# Side-chain chemistry at the interface of a minibinder and a DUF222 protein

The target is a DUF222 domain-containing protein from *Blastococcus litoris*, of which the sequence shown may be one domain.

Target sequence: MTVTSVDVGPPEPEFLPAGVTARDTRLGELLPVSSRTDAELAVELQRIEQAEGQLAAYKLEVVAELADRRPDTHDRQIGEPGAASPDWLPGPGREPAAGVSEFFADELAIILGCSRTAATKLADCALLLRDRLPATWAALADGEVDWPRARAL

Starting minibinder, 69 residues: SEEEEEEEEDRELIRYLKQLIPQVERIIEEIEKDEDADSDENKEEIKILKRFIDYLERRIEELEERLRQ

Computed backbone of the complex, before any changes:
């Protein structure tokens, strides 16, 4: 018998009684839409837009904090074994942020399931808003601006 | 104690970094199975991902050495 950990991983569907599901509850099941008036739906859309902005600001905070924990001090220096050649340059839009590990974008891309280029842009945005545009970040965090949708690039 | 908290933080970071390695390896394997696996773009991507794995292994070894002291 192998010494295996107790399997508490993601569930496979088990044999369930008829009519029972094993999936997570959808928001529409907790917050039904069909029973609401037009005016209530309009207010809900406004609240959703505000919440998306607040989540975006928080996501940028999380990204910036993680970037702070990945200083370039652990990267190989030029001339060390395994270091990039002195003439190697990242492509456009792939340059690491100052003081941040060149591998942070790779890590972020794994976390989010996105391209390295998208991760680089997200990290740059997070640090820019935190360091250079705090009023803009605060407006997003307070739900006053729908900024990330207009600035996806 | 503070010392015990710092050691537990290092152990947690090691566990976190270790779990990233198989995820990167899976991506490399998927690129290698692609019909265009020999393209210059895919070869460069594999090189970048292998450098990332090397970085992760170095960070893990640095942390493990710190815990042995």
């Amino acid at each position: 018998m192998t010494v295996t950990s107790v399997d508490v991983g993601p569930p496979e569907p088990e044999f369930l009684p008829a009519g029972v599901t094993a999936r997570d509850t959808r928001l529409g099941e907790l917050l039904p839409v069909s029973s609401r008036t037009d005016a209530e739906l309009a207010v809900e859309l406004q609240r959703i837009e505000q919440a998306e902005g607040q989540l975006a600001a928080y996501k940028l905070e999380v990204v910036a904090e993680l970037a702070d924990r990945r200083p370039d001090t652990h990267d190989r220096q030029i001339g060390e074994p395994g270091a990039a050649s002195p003439d190697w340059l990242p492509g456009p839009g792939r340059e690491p942020a100052a003081g941040v590990s060149e591998f942070f974008a790779d890590e972020l891309a794994i976390i989010l399931g996105c391209s390295r280029t998208a991760a680089t842009k997200l990290a740059d945005c997070a640090l820019l808003l935190r360091d250079r545009l705090p009023a803009t970040w605060a407006a997003l965090a307070d739900g006053e601006v729908d900024w990330p949708r207009a600035r996806a690039l | 104690s503070e010392e015990e908290e710092e050691e537990e933080e290092d152990r947690e970071l090691i566990r976190y970094l270790k779990q990233l390695i198989p995820q990167v390896e899976r991506i490399i394997e998927e690129i290698e199975k692609d019909e265009d696996a020999d393209s210059d773009e895919n070869k460069e991507e594999i090189k970048i991902l292998k450098r990332f794995i090397d970085y992760l292994e170095r960070r893990i070894e640095e942390l493990e050495e710190r815990l042995r002291q």

The site centres on a helical stretch where the target's hydrophobic F103 and I110 accompany acidic D106 and E107. Target H74, R76, E102 and R116 form a polar rim. The binder's first helix places Y16 and L20 against E107, and Q23 and V24 against I110. Its second helix sets F52 and Y55 on the centre and forms salt bridges from E45, R51 and D54 to target R116, E102 and R76, respectively.

All structures and binding effects here are computed, and only experiments could confirm them. Each round edits the running best, and only improvements are carried forward.

## The margins of the interface

In round 1, L17F/K47F is predicted to help binding. Neither original residue contacts the target steadily, whereas F17 rests against target R70 and F47 grazes target W88. Aromatic rings can lie against both arginine and tryptophan, which may explain the gain, although the two contributions cannot be separated. This variant becomes the running best.

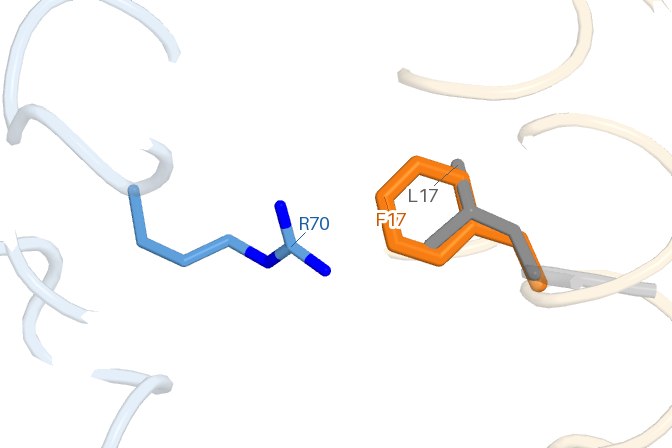
L17F beside target R70, with the old side chain gray, the new one orange and the target residue blue. Only one of the repeated predictions is pictured each time, with dashes for its possible hydrogen bonds; the text counts only contacts that most of the models share.

Swapping in D10L/V24A in round 2 is expected to leave an about equally good binder. Position 10 stays out of steady contact. The smaller A24 largely withdraws from target I110 while binder F52 reaches it, perhaps in compensation. Neither edit is kept.

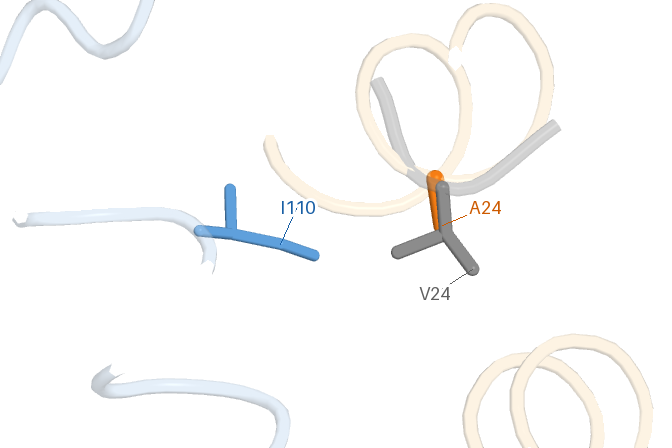
V24A beside target I110.

In round 3, the modelled affinity of K33N/K43Q/E61A is on par with the running best. None of these positions engages the target steadily before or after, so their charges probably matter little, although the pose shifts. The running best stands.

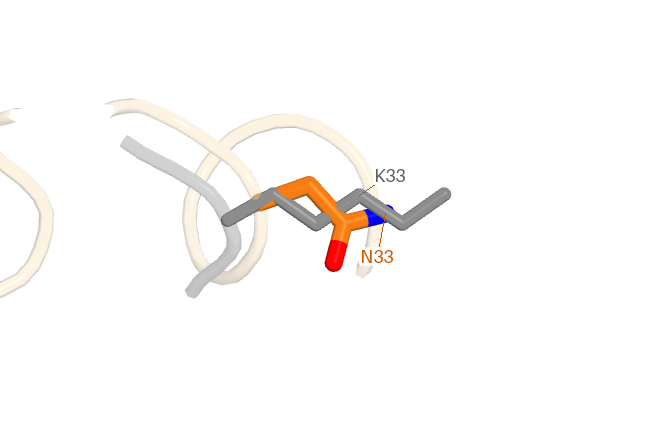
K33N, with no target residue near enough to be drawn.

## The central patch and target R116

F17T/F52K, in round 4, greatly weakens predicted binding, and the variant cannot be placed reliably on the target. The edits remove one ring from target R70 and another from F103, D106 and E107. Lysine might seem suited to those acids, but charge apparently cannot make up for the combined loss of packing.

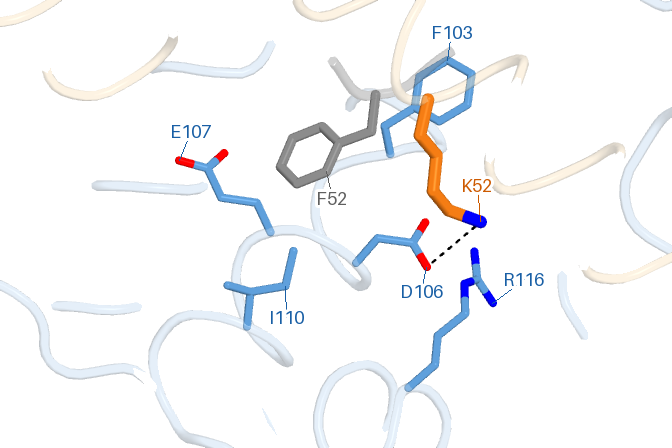
F52K with target F103, D106, E107, I110 and R116.

The computed affinity of L13K/E45I/I48F in round 5 is far lower than that of the running best. K13 brings positive charge near target R70, I45 gives up the salt bridge to target R116, and bulkier F48 lies against that same arginine. The pose shifts, and repulsion, lost charge pairing and crowding could each contribute.

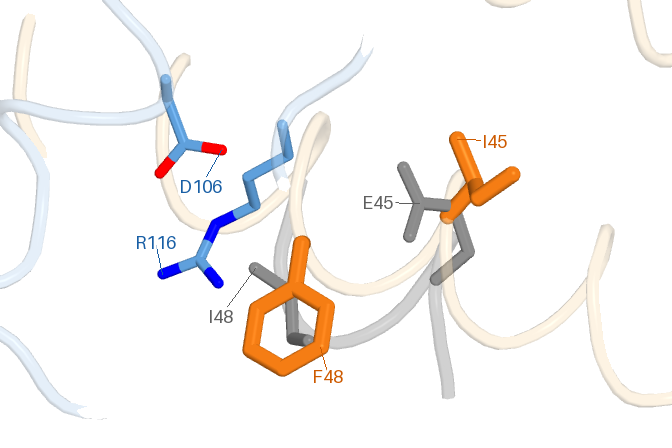
E45I/I48F beside target D106 and R116.

The predicted effect of E45W/R59S in round 6 is much weaker binding. W45 lies against target R116 without offering a counter-charge, and binder I48 loses its contact there. Short S59 no longer reaches target H74. Either side of the rim could account for the decline.

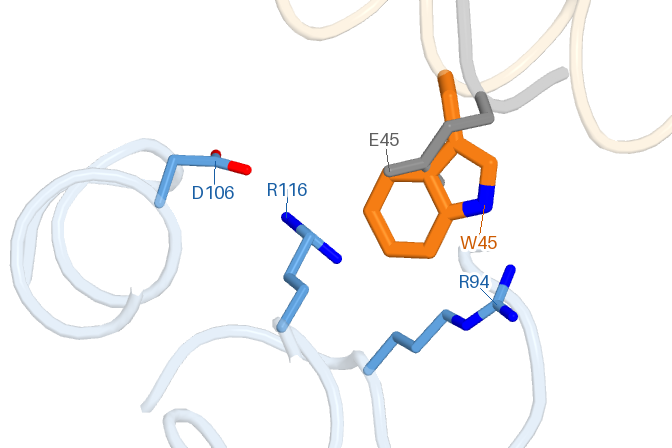
E45W with target R94, D106 and R116.

In round 7, E45P/F52N/Y55K is predicted to hurt binding severely, leaving no dependable pose. It removes the acid paired with target R116 and both rings covering target F103, and proline may also distort the second helix. The running best remains L17F/K47F.

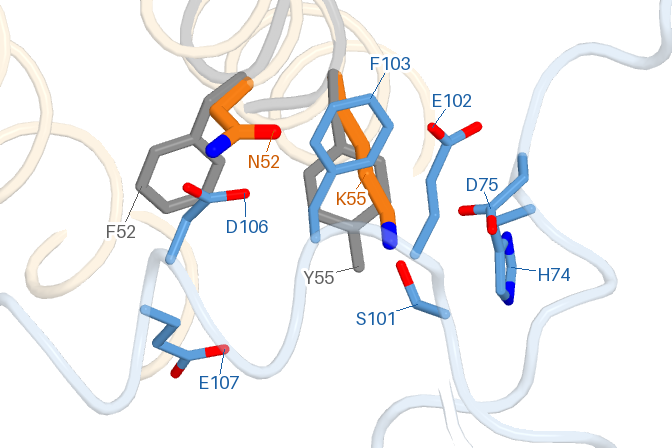
F52N/Y55K, laid onto the earlier design's pose, near target H74, F103, D106 and E107.

## The second helix and the polar rim

Introducing E3K/E44D/E64Q in round 8 leaves expected affinity about where it is. Positions 3 and 64 have no stable target partner, and shortening E44 gives up a glancing contact with target W88 that probably contributes little. The edits are set aside.

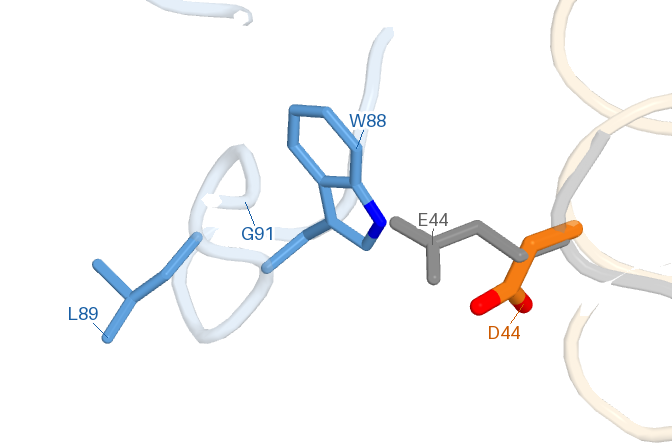
E44D near target W88, L89 and G91.

In round 9, F52Y/E62Q roughly matches the running best in modelled affinity and is not adopted. Y52 preserves the contacts with target F103, D106 and E107 and adds I110, suggesting that either ring fits. Q62 loses the hydrogen bond to target H74 at no evident net cost.

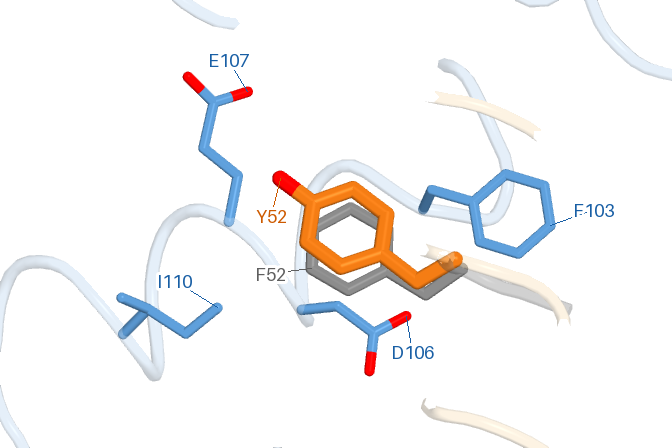
F52Y against target F103, D106, E107 and I110.

R51Y/R59W, in round 10, weakens predicted binding. Y51 keeps contact with target A84 and F103 and adds A83, while W59 meets target R70 and hydrogen-bonds to H74. However, the salt bridges from binder positions 51 and 45 to target E102 and R116 disappear. The added aromatic packing seems not to repay that loss.

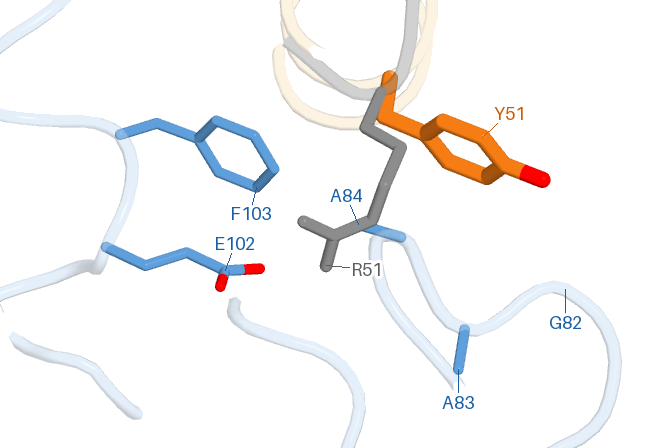
R51Y with target A83, A84, E102 and F103.

For E45Q/R51K/R59K in round 11, computed affinity is far lower, and no reliable pose emerges. Though conservative, the edits alter the partners of target R116, E102 and H74 at once. Glutamine lacks the acid's charge and lysine lacks arginine's flat guanidinium group, so both charge and shape may matter.

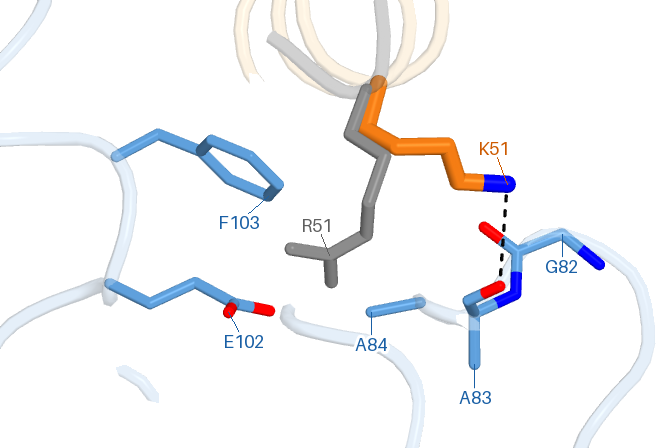
R51K near target A83, A84, E102 and F103.

## Packing beside target I110 and R116

The predicted effect of V24A/R26Q/I48A in round 12 is stronger binding. A48 still sits against target R116, A24 only brushes target I110, which binder F52 now reaches, and position 26 has no steady contact. Binder D54 loses its salt bridge to target R76. Smaller side chains may let the helices settle better, but the contacts do not clearly explain the gain, and V24A brings none alongside D10L in round 2. All three edits enter the running best.

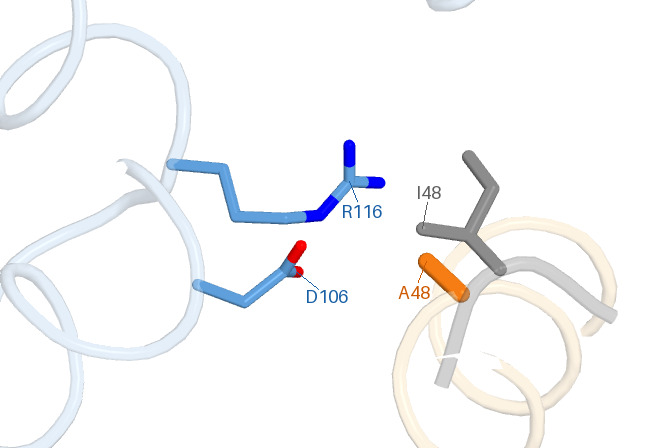
I48A beside target D106 and R116.

## The flanking loops

In round 13, E44R/F47Y appears neutral for predicted binding and is not retained. R44 and Y47 hydrogen-bond to the target backbone at L89 and S85, respectively, and the ring stays on W88. Position 44 exchanges a salt bridge with target R94 for a like-charge encounter, but binder E41 and E45 now pair with R94, plausibly offsetting it.

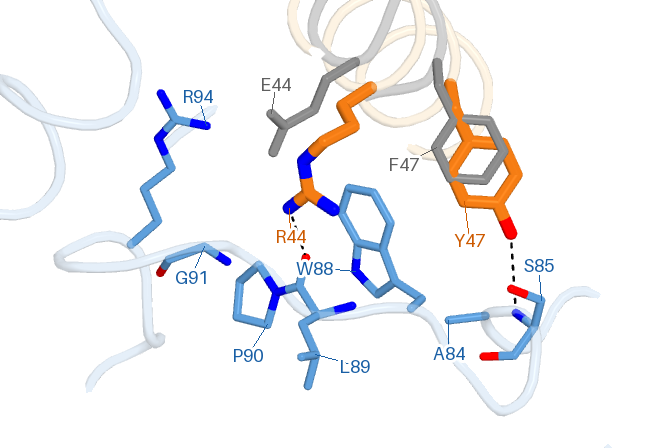
E44R/F47Y with target S85, W88, L89 and R94.

Swapping in L13I/E45L/R58K in round 14 is expected to give a much weaker binder. I13 loses a faint contact with target R70, L45 forfeits the bridge to R116, and K58 lies against target I78 instead of R76. The lost bridge is a plausible contributor, though no edit is isolated.

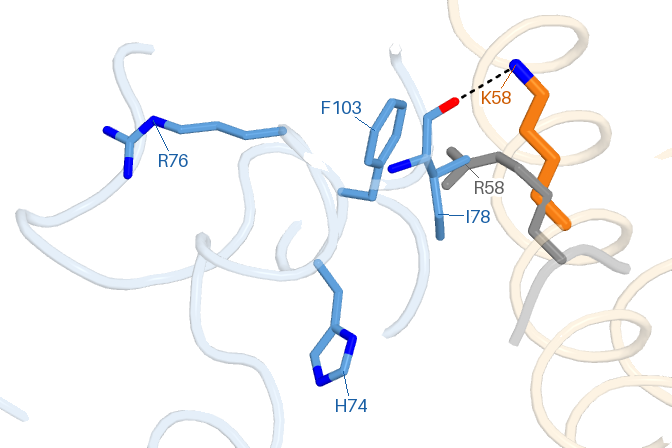
R58K among target H74, R76, I78 and F103.

## The surface around target E107

In round 15, modelled affinity declines sharply with F52V/D54E/R59V, and the binder's placement becomes uncertain. Valine is probably too short to replace F52 across the central patch or R59 at target H74, and it favors helices less. D54 has no steady contact to lose.

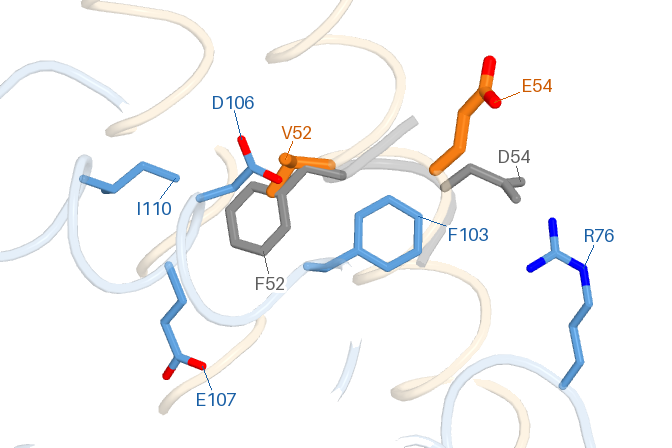
F52V/D54E with target R76, F103, D106, E107 and I110.

Y16W/E45R, in round 16, leaves predicted binding essentially unchanged and is not kept. W16 retains the hydrogen bond to target E107 and leans on I111, while R45 has no steady partner. Either tryptophan compensates for the missing bridge to target R116, or that bridge matters less than earlier rounds suggest.

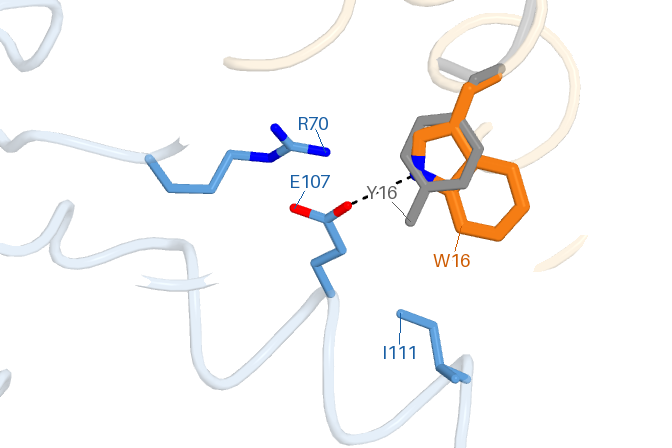
Y16W beside target R70, E107 and I111.

## The interface as a whole

The overall best design is L17F/V24A/R26Q/K47F/I48A, from round 12. It is predicted to bind far better than the starting design, with a confidently modelled interface.

Final sequence: SEEEEEEEEDRELIRYFKQLIPQAEQIIEEIEKDEDADSDENKEEIFALKRFIDYLERRIEELEERLRQ

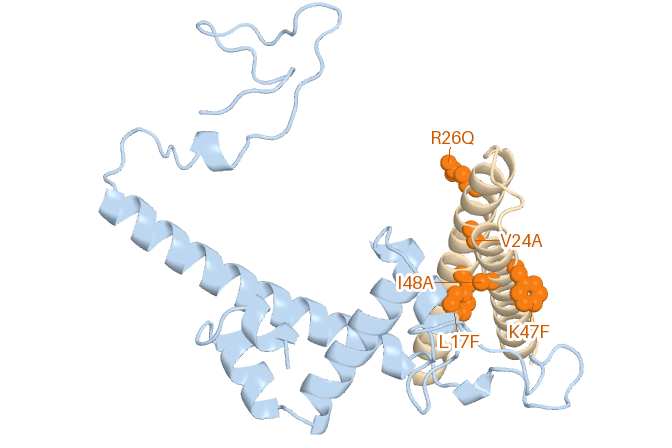
The final complex, with the target pale blue, the binder pale orange and side chains that differ from the start as orange spheres.

The predictions favor phenylalanine or tyrosine at binder position 52, spanning target F103, D106, E107 and I110, with binder Y55 alongside. They also favor rings at 17 and 47, facing target R70 and W88, and accept either hydrogen-bonding aromatic tried at 16. Alanine suffices at 24 and 48.

At the rim, the favored design keeps binder E45, R51 and R59 opposite target R116, E102 and H74, although E45 is replaceable in the company of Y16W. The predictions discourage non-aromatic residues at 52, lysine at 13 near target R70, and replacing several rim partners together. Because every round combines edits, each of these preferences remains an inference.